Side-chain preferences of a nanobody against a SprT family metalloprotease

A surface that mixes charged, amide and aromatic side chains poses a problem of balance: a binder must cover its nonpolar parts while compensating the polar groups that it takes out of water. This site, on a SprT family zinc-dependent metalloprotease from Pseudomonadaceae, is such a surface, with a glutamine- and tyrosine-bearing strand flanked by arginines. All structures here are predicted, and every binding outcome is computed from them rather than measured.

Target sequence: MDRILARLEGCYQLAEQHFSRHFPRPDIELDLRGQRAGVAYLNQNLLRFNGQLYRDNADDFLLQTVPHEVAHLIAHQVYGARIRPHGREWQAVMTQLFQLPANRCHNYAVAKRRSTRYLYRCACPDHMHFTPQRHAWVRKGRQYQCRRCGDLLHFTGQQQALVV

Starting nanobody sequence: QVQLQESGGGLVQPGGSLRLSCAASGFPLIAYKMSWVRQAPGEGREWVSDITPFEGTKYYADSVKGRFTIARDNVKNTLYLLMDSLKSDDTAVYYCARIDADDDGLYVFAYWGQGTQVTVSS

The predicted pose of the binder on its target:
């Protein structure tokens, strides 16, 4: 996780320098399964990565997968929701800002389907989005700690669908 | 078998001091992130302080900064909370907890002690 966050911060610093504006950093989850390395949730400013593929391919994952998904968030925030996911806007971010190939051969995807998230909070102004699995663990008594402030995370009673 | 046992609570006047202890067994204290958490009557649990594995970097809730100190003794395998300048709103049951990470790296309060009561009243 720490190496992913460091790579992500480097990508965001390049984007902020290029566009002369602030970009809020996304929430990160390592809970993605199957063949996909990552998915960007544009409206929720959330990235989900495949922890197994990261562990098995850490250097390539950091080099390519992390900027690939960050580029989706940046392109969405700069050019709006009507762009194609791997269109010229995303390609320009990859090639011009990150100086990486704009390849789609790894089956990276921007999420188009609904997935439920449960909103959790602490004393921080930001909310965390829990998966149904983590929410179920909380209902069984598990208590999670906020990574930013250290306080206990509490369910707000609110849930939302993740949409493209 | 992981066990945590708090002690050192009691009745104290405002402005007073206490030292809480948490004896850990079944794991080396130095290798884990450890927390103090408190629960006032009728309220939810409130995080108080963390100490990180190995390096021992210390973090505190704003409500206790400058008054409380977290510490550990790796020979005795014991965590401490030194509480100074106590106020009535510090009255709570104090728990120590071991923090683990889940498979995705989010921190979990994985093991809890039974708690020790601290009461601050004139």
């Amino acid at each position: 996780m720490d190496r992913i966050l460091a790579r992500l911060e480097g990508c965001y610093q390049l984007a902020e320098q290029h566009f002369s504006r602030h970009f809020p950093r996304p929430d990160i989850e390592l809970d993605l399964r199957g063949q996909r390395a990552g998915v960007a949730y544009l409206n929720q400013n959330l990235l989900r990565f495949n922890g197994q593929l990261y562990r098995d391919n850490a250097d390539d994952f950091l080099l390519q997968t992390v900027p690939h998904e960050v580029a989706h968030l940046i392109a969405h925030q700069v050019y709006g929701a009507r762009i194609r996911p791997h269109g010229r806007e995303w390609q320009a971010v990859m090639t011009q800002l990150f100086q990486l190939p704009a390849n789609r051969c790894h089956n990276y995807a921007v999420a188009k389907r609904r997935s439920t998230r449960y909103l959790y909070r602490c004393a921080c102004p930001d909310h965390m989005h829990f998966t149904p699995q983590r929410h179920a663990w909380v209902r069984k008594g598990r208590q999670y700690q906020c990574r930013r402030c250290g306080d206990l995370l509490h369910f707000t009673g609110q849930q939302q669908a993740l949409v493209v | 078998q992981v066990q945590l046992q708090e002690s050192g609570g009691g009745l104290v006047q405002p402005g007073g001091s206490l030292r809480l202890s948490c004896a850990a067994s079944g794991f080396p204290l130095i290798a884990y992130k450890m927390s103090w958490v408190r629960q006032a009557p009728g309220e939810g649990r409130e995080w108080v302080s963390d100490i990180t594995p190995f390096e021992g970097t210390k973090y505190y809730a704003d409500s206790v900064k400058g008054r409380f100190t977290i510490a550990r003794d790796n020979v005795k395998n014991t965590l401490y909370l030194l509480m100074d300048s106590l106020k009535s709103d510090d009255t709570a049951v104090y728990y120590c907890a071991r923090i683990d990470a889940d498979d995705d790296g989010l921190y979990v309060f994985a093991y809890w002690g039974q708690g020790t009561q601290v009461t601050v009243s004139s």

Numbering is sequential along each chain and follows no antibody scheme. At the start, the binder's CDR3 lies along the target strand, with binder Y107 and F109 making backbone hydrogen bonds to target Q145 and Q143. Each round mutates the best design so far, called the reference, and is judged against it.

Round 1 makes Y107→W in CDR3, where the tyrosine pairs with the backbone of target Q145 and rests against target Q145 and R147. With this mutation, the binder is predicted to bind as before. Tryptophan keeps both interactions with Q145 but leaves R147, suggesting that this side-chain contact is dispensable. The reference is unchanged.

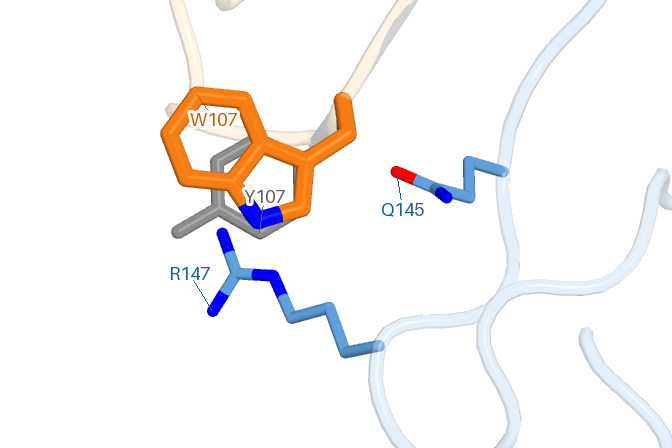
Binder Y107→W beside target Q145 and R147, with the old side chain in gray, the new one in orange and target residues in blue. Throughout, dashed lines are the polar contacts of just the one model drawn; the description keeps to bonds found in a majority of the models.

Round 2 combines I99→L + D102→W + V108→L in CDR3. Binder I99 grazes target Q145, D102 forms a salt bridge with target R134 and touches Y144, and V108 lies against target R142 and Y144. The model suggests that affinity ends up far lower, and the set is dropped. The mutant cannot be placed reliably on the target. Replacing a paired carboxylate with a bulky indole is a plausible cause, but the three effects cannot be separated.

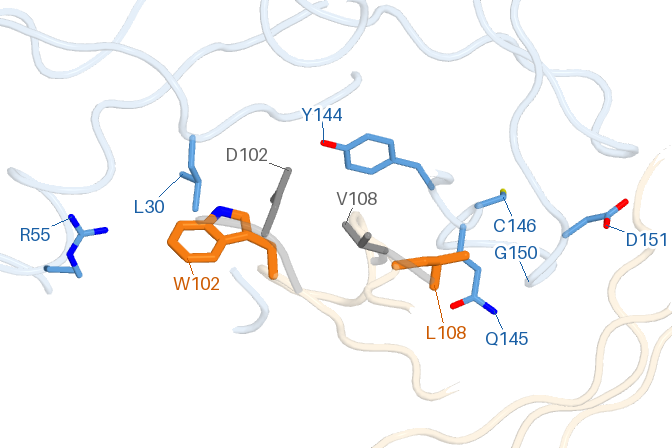
Binder D102→W and V108→L, with target residues including Y144, Q145 and D151.

Round 3 tests D104→M, replacing another CDR3 aspartate that pairs with target R134. In short, the prediction is no change in binding. Methionine lies against the arginine instead, so either packing compensates or this salt bridge contributes little. The reference keeps D104.

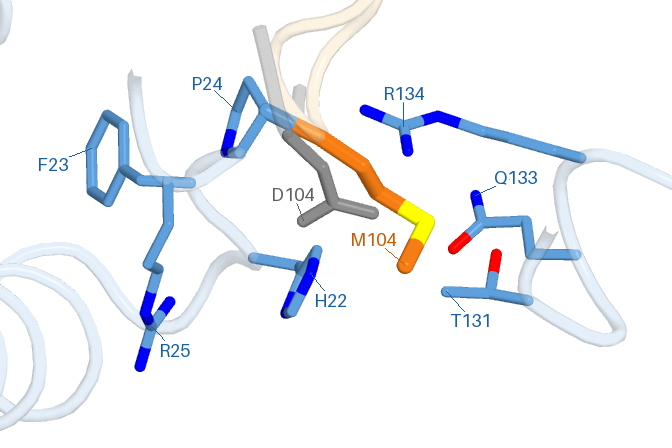
Binder D104→M, with target residues including P24, R25, Q133 and R134.

Round 4 introduces A101→K at a CDR3 position with no persistent target contact. The predicted binding outlook is positive, and the mutant becomes the reference. Lysine finds no steady partner either, although neighboring binder D102 gains a hydrogen bond to target Y144. The benefit may be indirect, through the shape of the loop.

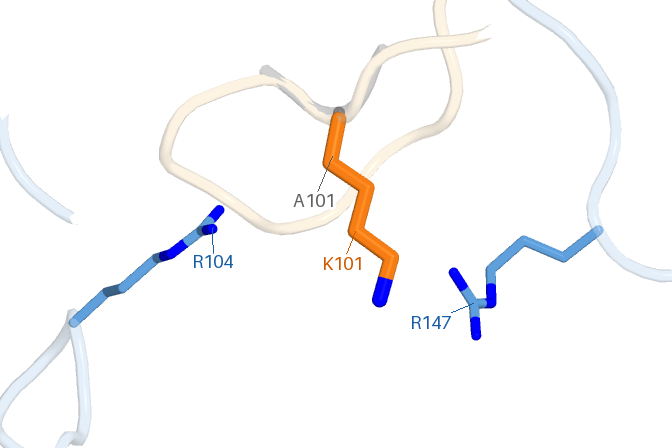
Binder A101→K, with target R104 and R147.

Round 5 makes D50→Q in CDR2, where the aspartate hydrogen-bonds to target Q145. The prediction classes this mutant as affinity-neutral. Glutamine preserves the bond, which apparently needs no negative charge. Binder K101, L106 and W112 also gain contacts with target D27, D31 and Q143, respectively, without a net benefit. D50 stays.

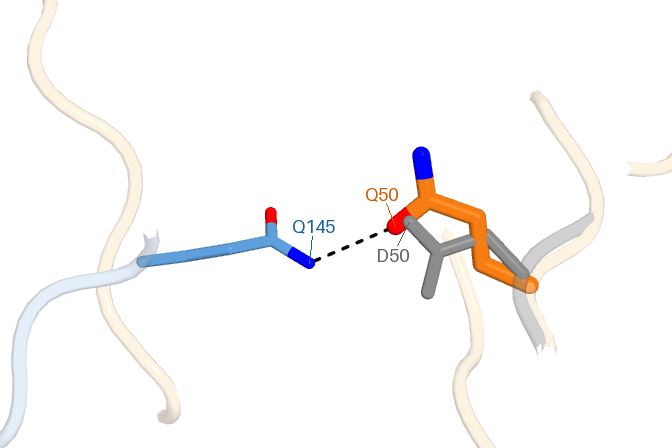
Binder D50→Q, with target Q145.

Round 6 applies L106→P + Y107→F + F109→V in CDR3. Binder L106 sits against target F130, R134 and Y144, while Y107 pairs with the backbone of target Q145 and touches R147. Binder F109 pairs with target Q143 and covers Q143, Y144, Q145 and L152. So mutated, the binder is expected to bind far less readily, and the reference stands. No dependable complex emerges. Proline may distort the backbone and valine may leave the phenylalanine's space unfilled, though no single mutation can be blamed.

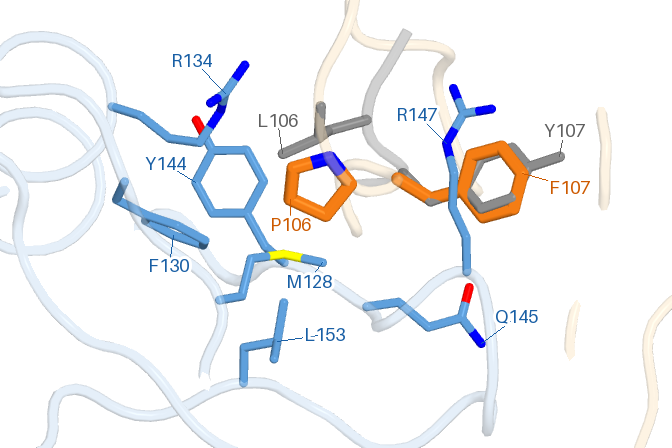
Binder L106→P and Y107→F, with target residues including F130, R134, Y144, Q145 and R147.

Round 7 tests S35→Y in CDR1, where the serine only brushes target Q145. The modelled affinity is far lower than before, so serine is retained. The mutant has no well-defined binding position. A likely explanation is that a phenol ring cannot fit where the small serine sits.

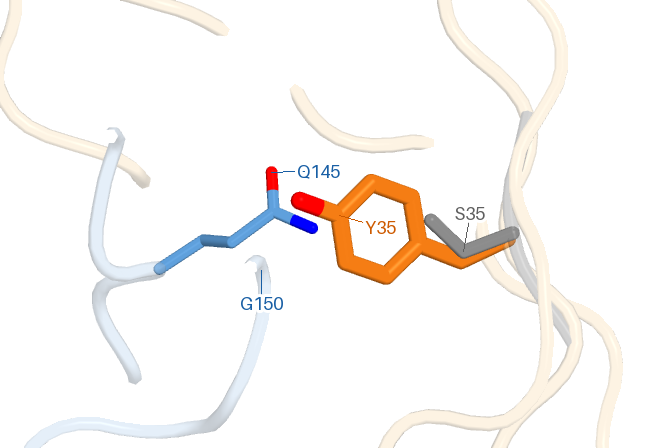
Binder S35→Y, with target Q145 and G150.

Round 8 makes L106→D alone, at the leucine that contacts target F130, R134 and Y144. Put briefly, worse binding is predicted, and leucine stays. The geometry of the mutant complex is uncertain. Although an arginine is nearby, a short carboxylate is probably costly to strip of water and a poor partner for two aromatic rings.

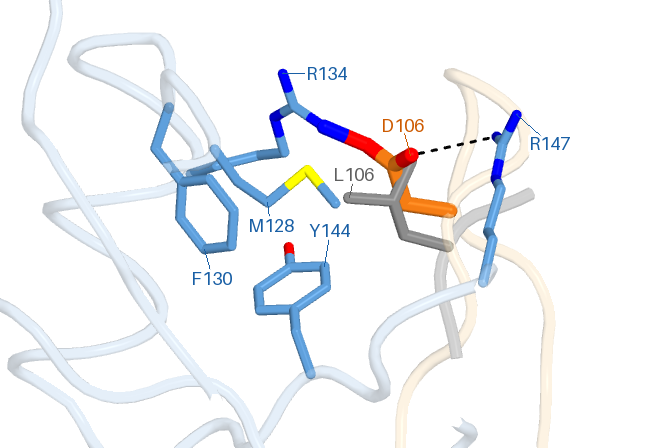
Binder L106→D, with target M128, F130, R134, Y144 and R147.

Round 9 combines D50→W + R98→Q + Y107→F. Binder D50 hydrogen-bonds to target Q145, R98 at the base of CDR3 has no lasting target contact, and Y107 meets the target's Q145 backbone and R147. The computed outlook for binding is negative, and none of the three is kept. No trustworthy arrangement is found. Tryptophan might crowd target Q145, or losing R98 might alter the loop, but neither effect is isolated.

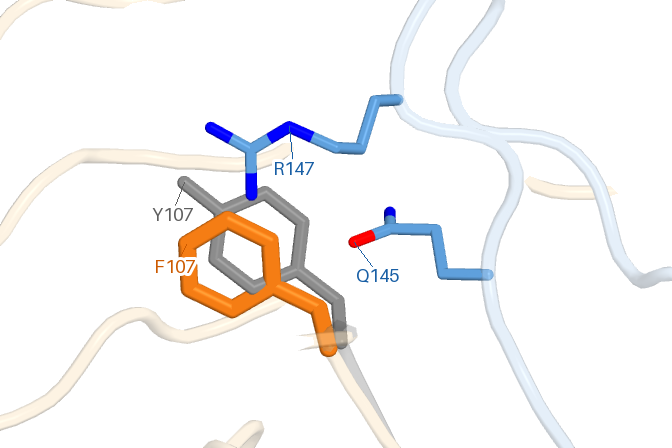
Binder Y107→F, with target Q145 and R147.

Round 10 makes D103→E, lengthening a CDR3 side chain that has no regular partner on the target. The mutant is classed as affinity-enhancing in the prediction and becomes the reference, with K101 still in place. Glutamate forms a salt bridge with target R142, plausibly because the extra methylene provides reach. Binder Y107 and W112 also gain hydrogen bonds to target R147 and Q143, which may contribute.

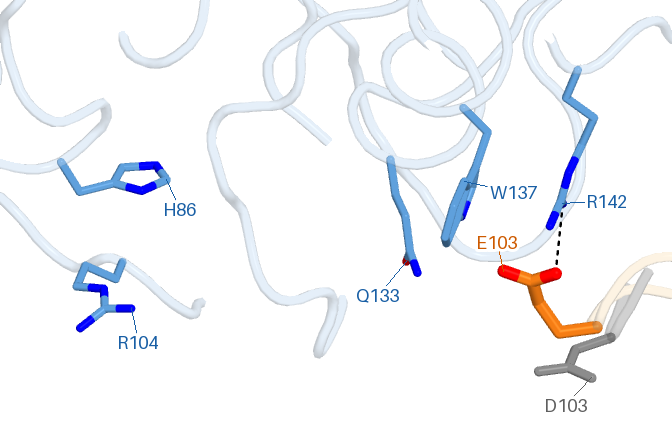
Binder D103→E, with target residues including Q133, W137 and R142.

Round 11 tests L106→Q, at a leucine that now touches target R134 and Y144. Carrying glutamine, the binder is predicted to bind less readily, and the mutation is discarded. The new side chain reaches the same two residues, but the hydrogen bonds just gained by binder Y107 and W112 disappear, as does a contact between binder W47 and target C149. Together with the aspartate result, this suggests a preference for a nonpolar side chain here.

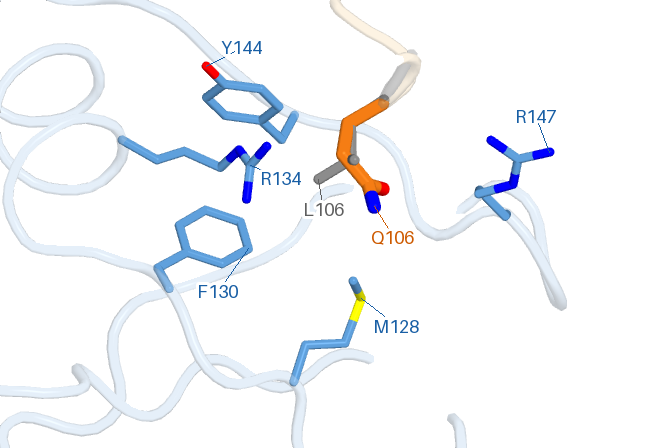
Binder L106→Q, with target M128, F130, R134, Y144 and R147.

Round 12 introduces P53→G in CDR2, where the proline makes no sustained contact with the target. The model suggests that this leaves affinity lower, so proline remains. Glycine is likewise unengaged. Elsewhere, binder R45 gains a hydrogen bond to target Q143, while binder W47 and Y107 lose packing against target C149 and Q145. Direct contacts do not explain the result, but added loop flexibility might.

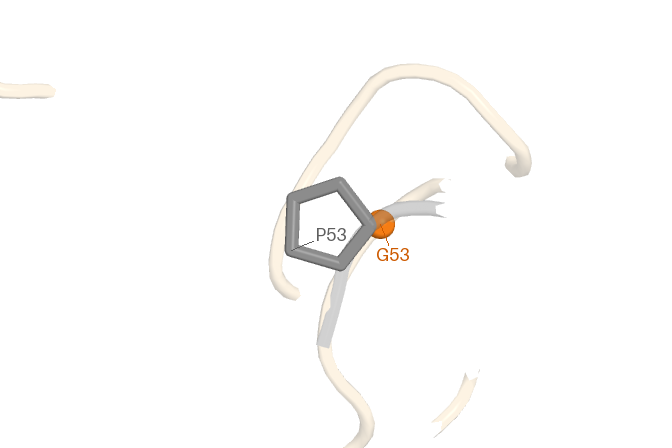
Binder P53→G, with no target residue near enough to be drawn.

Round 13 combines L29→V + I99→L + V108→Y. Binder L29 in CDR1 has no stable target contact, I99 skims target Q145, and V108 rests on target R142 and Y144. In brief, better binding is expected, and all three enter the reference. V29 remains unengaged, L99 settles against target Q145, and Y108 lies on target R142 and Y144, where a ring could offer cation–π and aromatic interactions. The contributions are not separable, and other contacts shift too. Binder D104 trades its salt bridge with target R134 for one with R33 and touches D31, while binder L106 reaches target M128. Binder E103 loses its bridge to target R142, and Y107 its packing on target Q145.

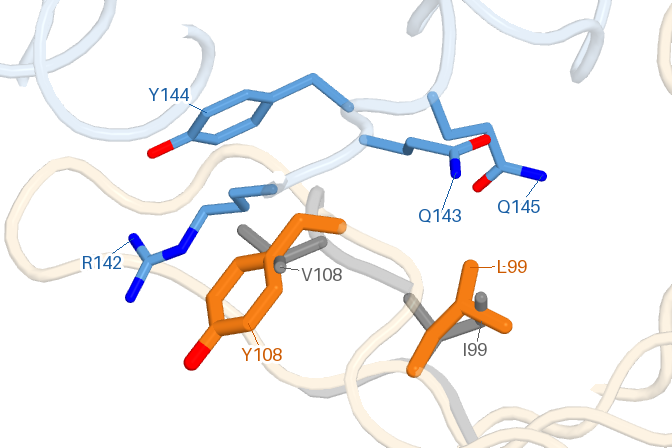
Binder V108→Y and I99→L, with target R142, Q143, Y144 and Q145.

Round 14 makes Y108→D, replacing the ring that lies on target R142 and Y144. The predicted outlook is strongly negative, and tyrosine is kept. Aspartate still touches Y144 but loses R142 despite their opposite charges. Binder K101 also loses a salt bridge to target D27, and binder D104 its backbone pairing and packing with target L30. Since valine and tyrosine both serve here, the position appears to need packing surface more than charge.

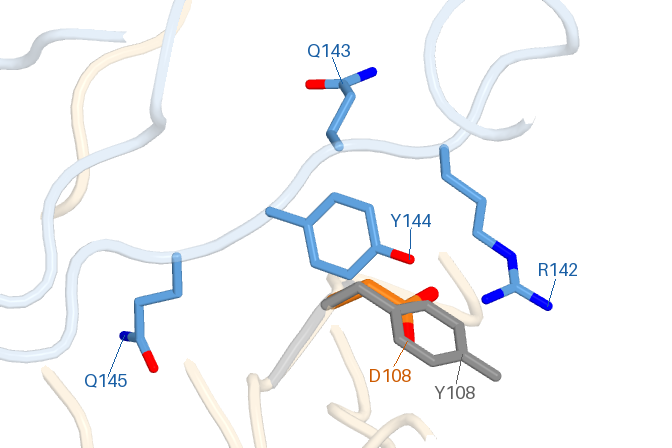
Binder Y108→D, with target R142, Q143, Y144 and Q145.

Round 15 applies E55→G + E103→D + D104→G. Binder E55 in CDR2 touches target P24, and E103 lightly brushes target M1, L30 and Q133. Binder D104 pairs with the backbone of target L30, contacts L30 and D31, and bridges to R33. The computed classification is affinity-neutral, leaving the reference in place. G55 and D103 have no steady partners, G104 hydrogen-bonds through its backbone to target R147, and the bridge from binder K101 to target D27 is lost. These contacts with the target's N-terminal region therefore seem replaceable.

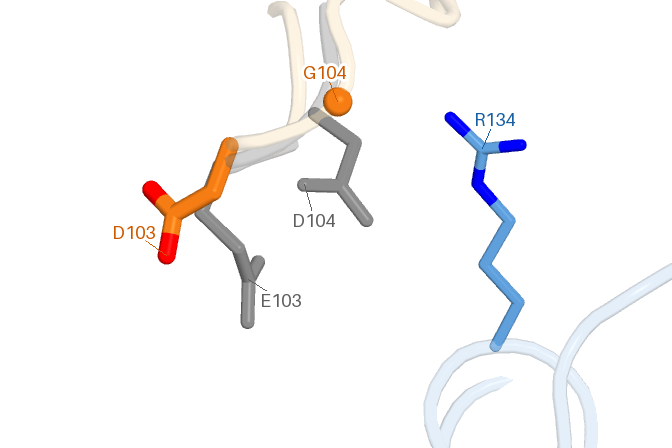
Binder D104→G and E103→D, with target R134.

Round 16 tests E103→D alone, shortening the side chain that grazes target M1, L30 and Q133. The binder is predicted to bind as before, and the reference keeps E103. Aspartate makes no persistent contact. Glutamate's earlier advantage may have depended on the bridge to target R142, which this reference already lacks.

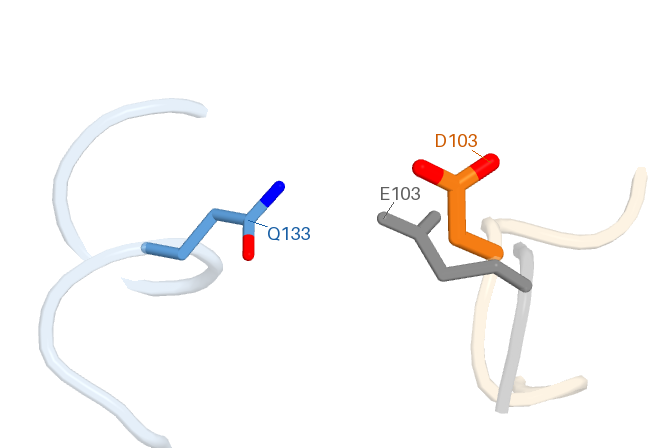
Binder E103→D, with target Q133.

The best design overall comes from round 13 and carries L29→V + I99→L + A101→K + D103→E + V108→Y. It is predicted to bind far better than the starting nanobody, and its interface is modelled with confidence.

Final sequence: QVQLQESGGGLVQPGGSLRLSCAASGFPVIAYKMSWVRQAPGEGREWVSDITPFEGTKYYADSVKGRFTIARDNVKNTLYLLMDSLKSDDTAVYYCARLDKDEDGLYYFAYWGQGTQVTVSS

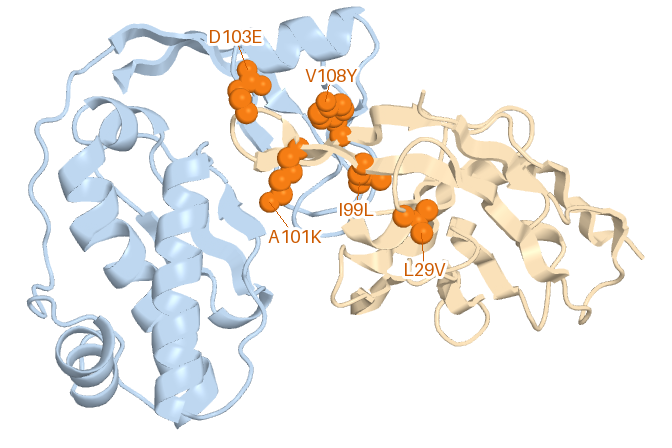
The whole final complex, with the target in pale blue, the binder in pale orange and side chains that differ from the start as orange spheres.

The predictions favor a binder whose CDR3 pairs, through the backbones of residues 107 and 109, with the target strand from Q143 to Q145. Around that pairing they favor nonpolar and aromatic side chains: leucine at 106 against target M128, F130, R134 and Y144, tyrosine at 108 against target R142 and Y144, phenylalanine at 109 over the strand and target L152, and leucine at 99 against target Q145. Single mutations support the choices at 106 and 108, whereas 99 and 109 are varied only in combination. Position 107 accepts tyrosine or tryptophan.

The favored design also keeps binder D102 beside target R134 and Y144, binder K33 and D50 as hydrogen-bond partners for target Q145, and framework R45 and W47 against the target loop from C149 to L152. Lysine is preferred to alanine at binder position 101, the value of glutamate at 103 depends on context, and 104 is tolerant. The predictions disfavor a bulky ring at binder position 35, glycine in place of P53, aspartate or glutamine at 106, and aspartate at 108, even though target arginines lie beside those last two positions.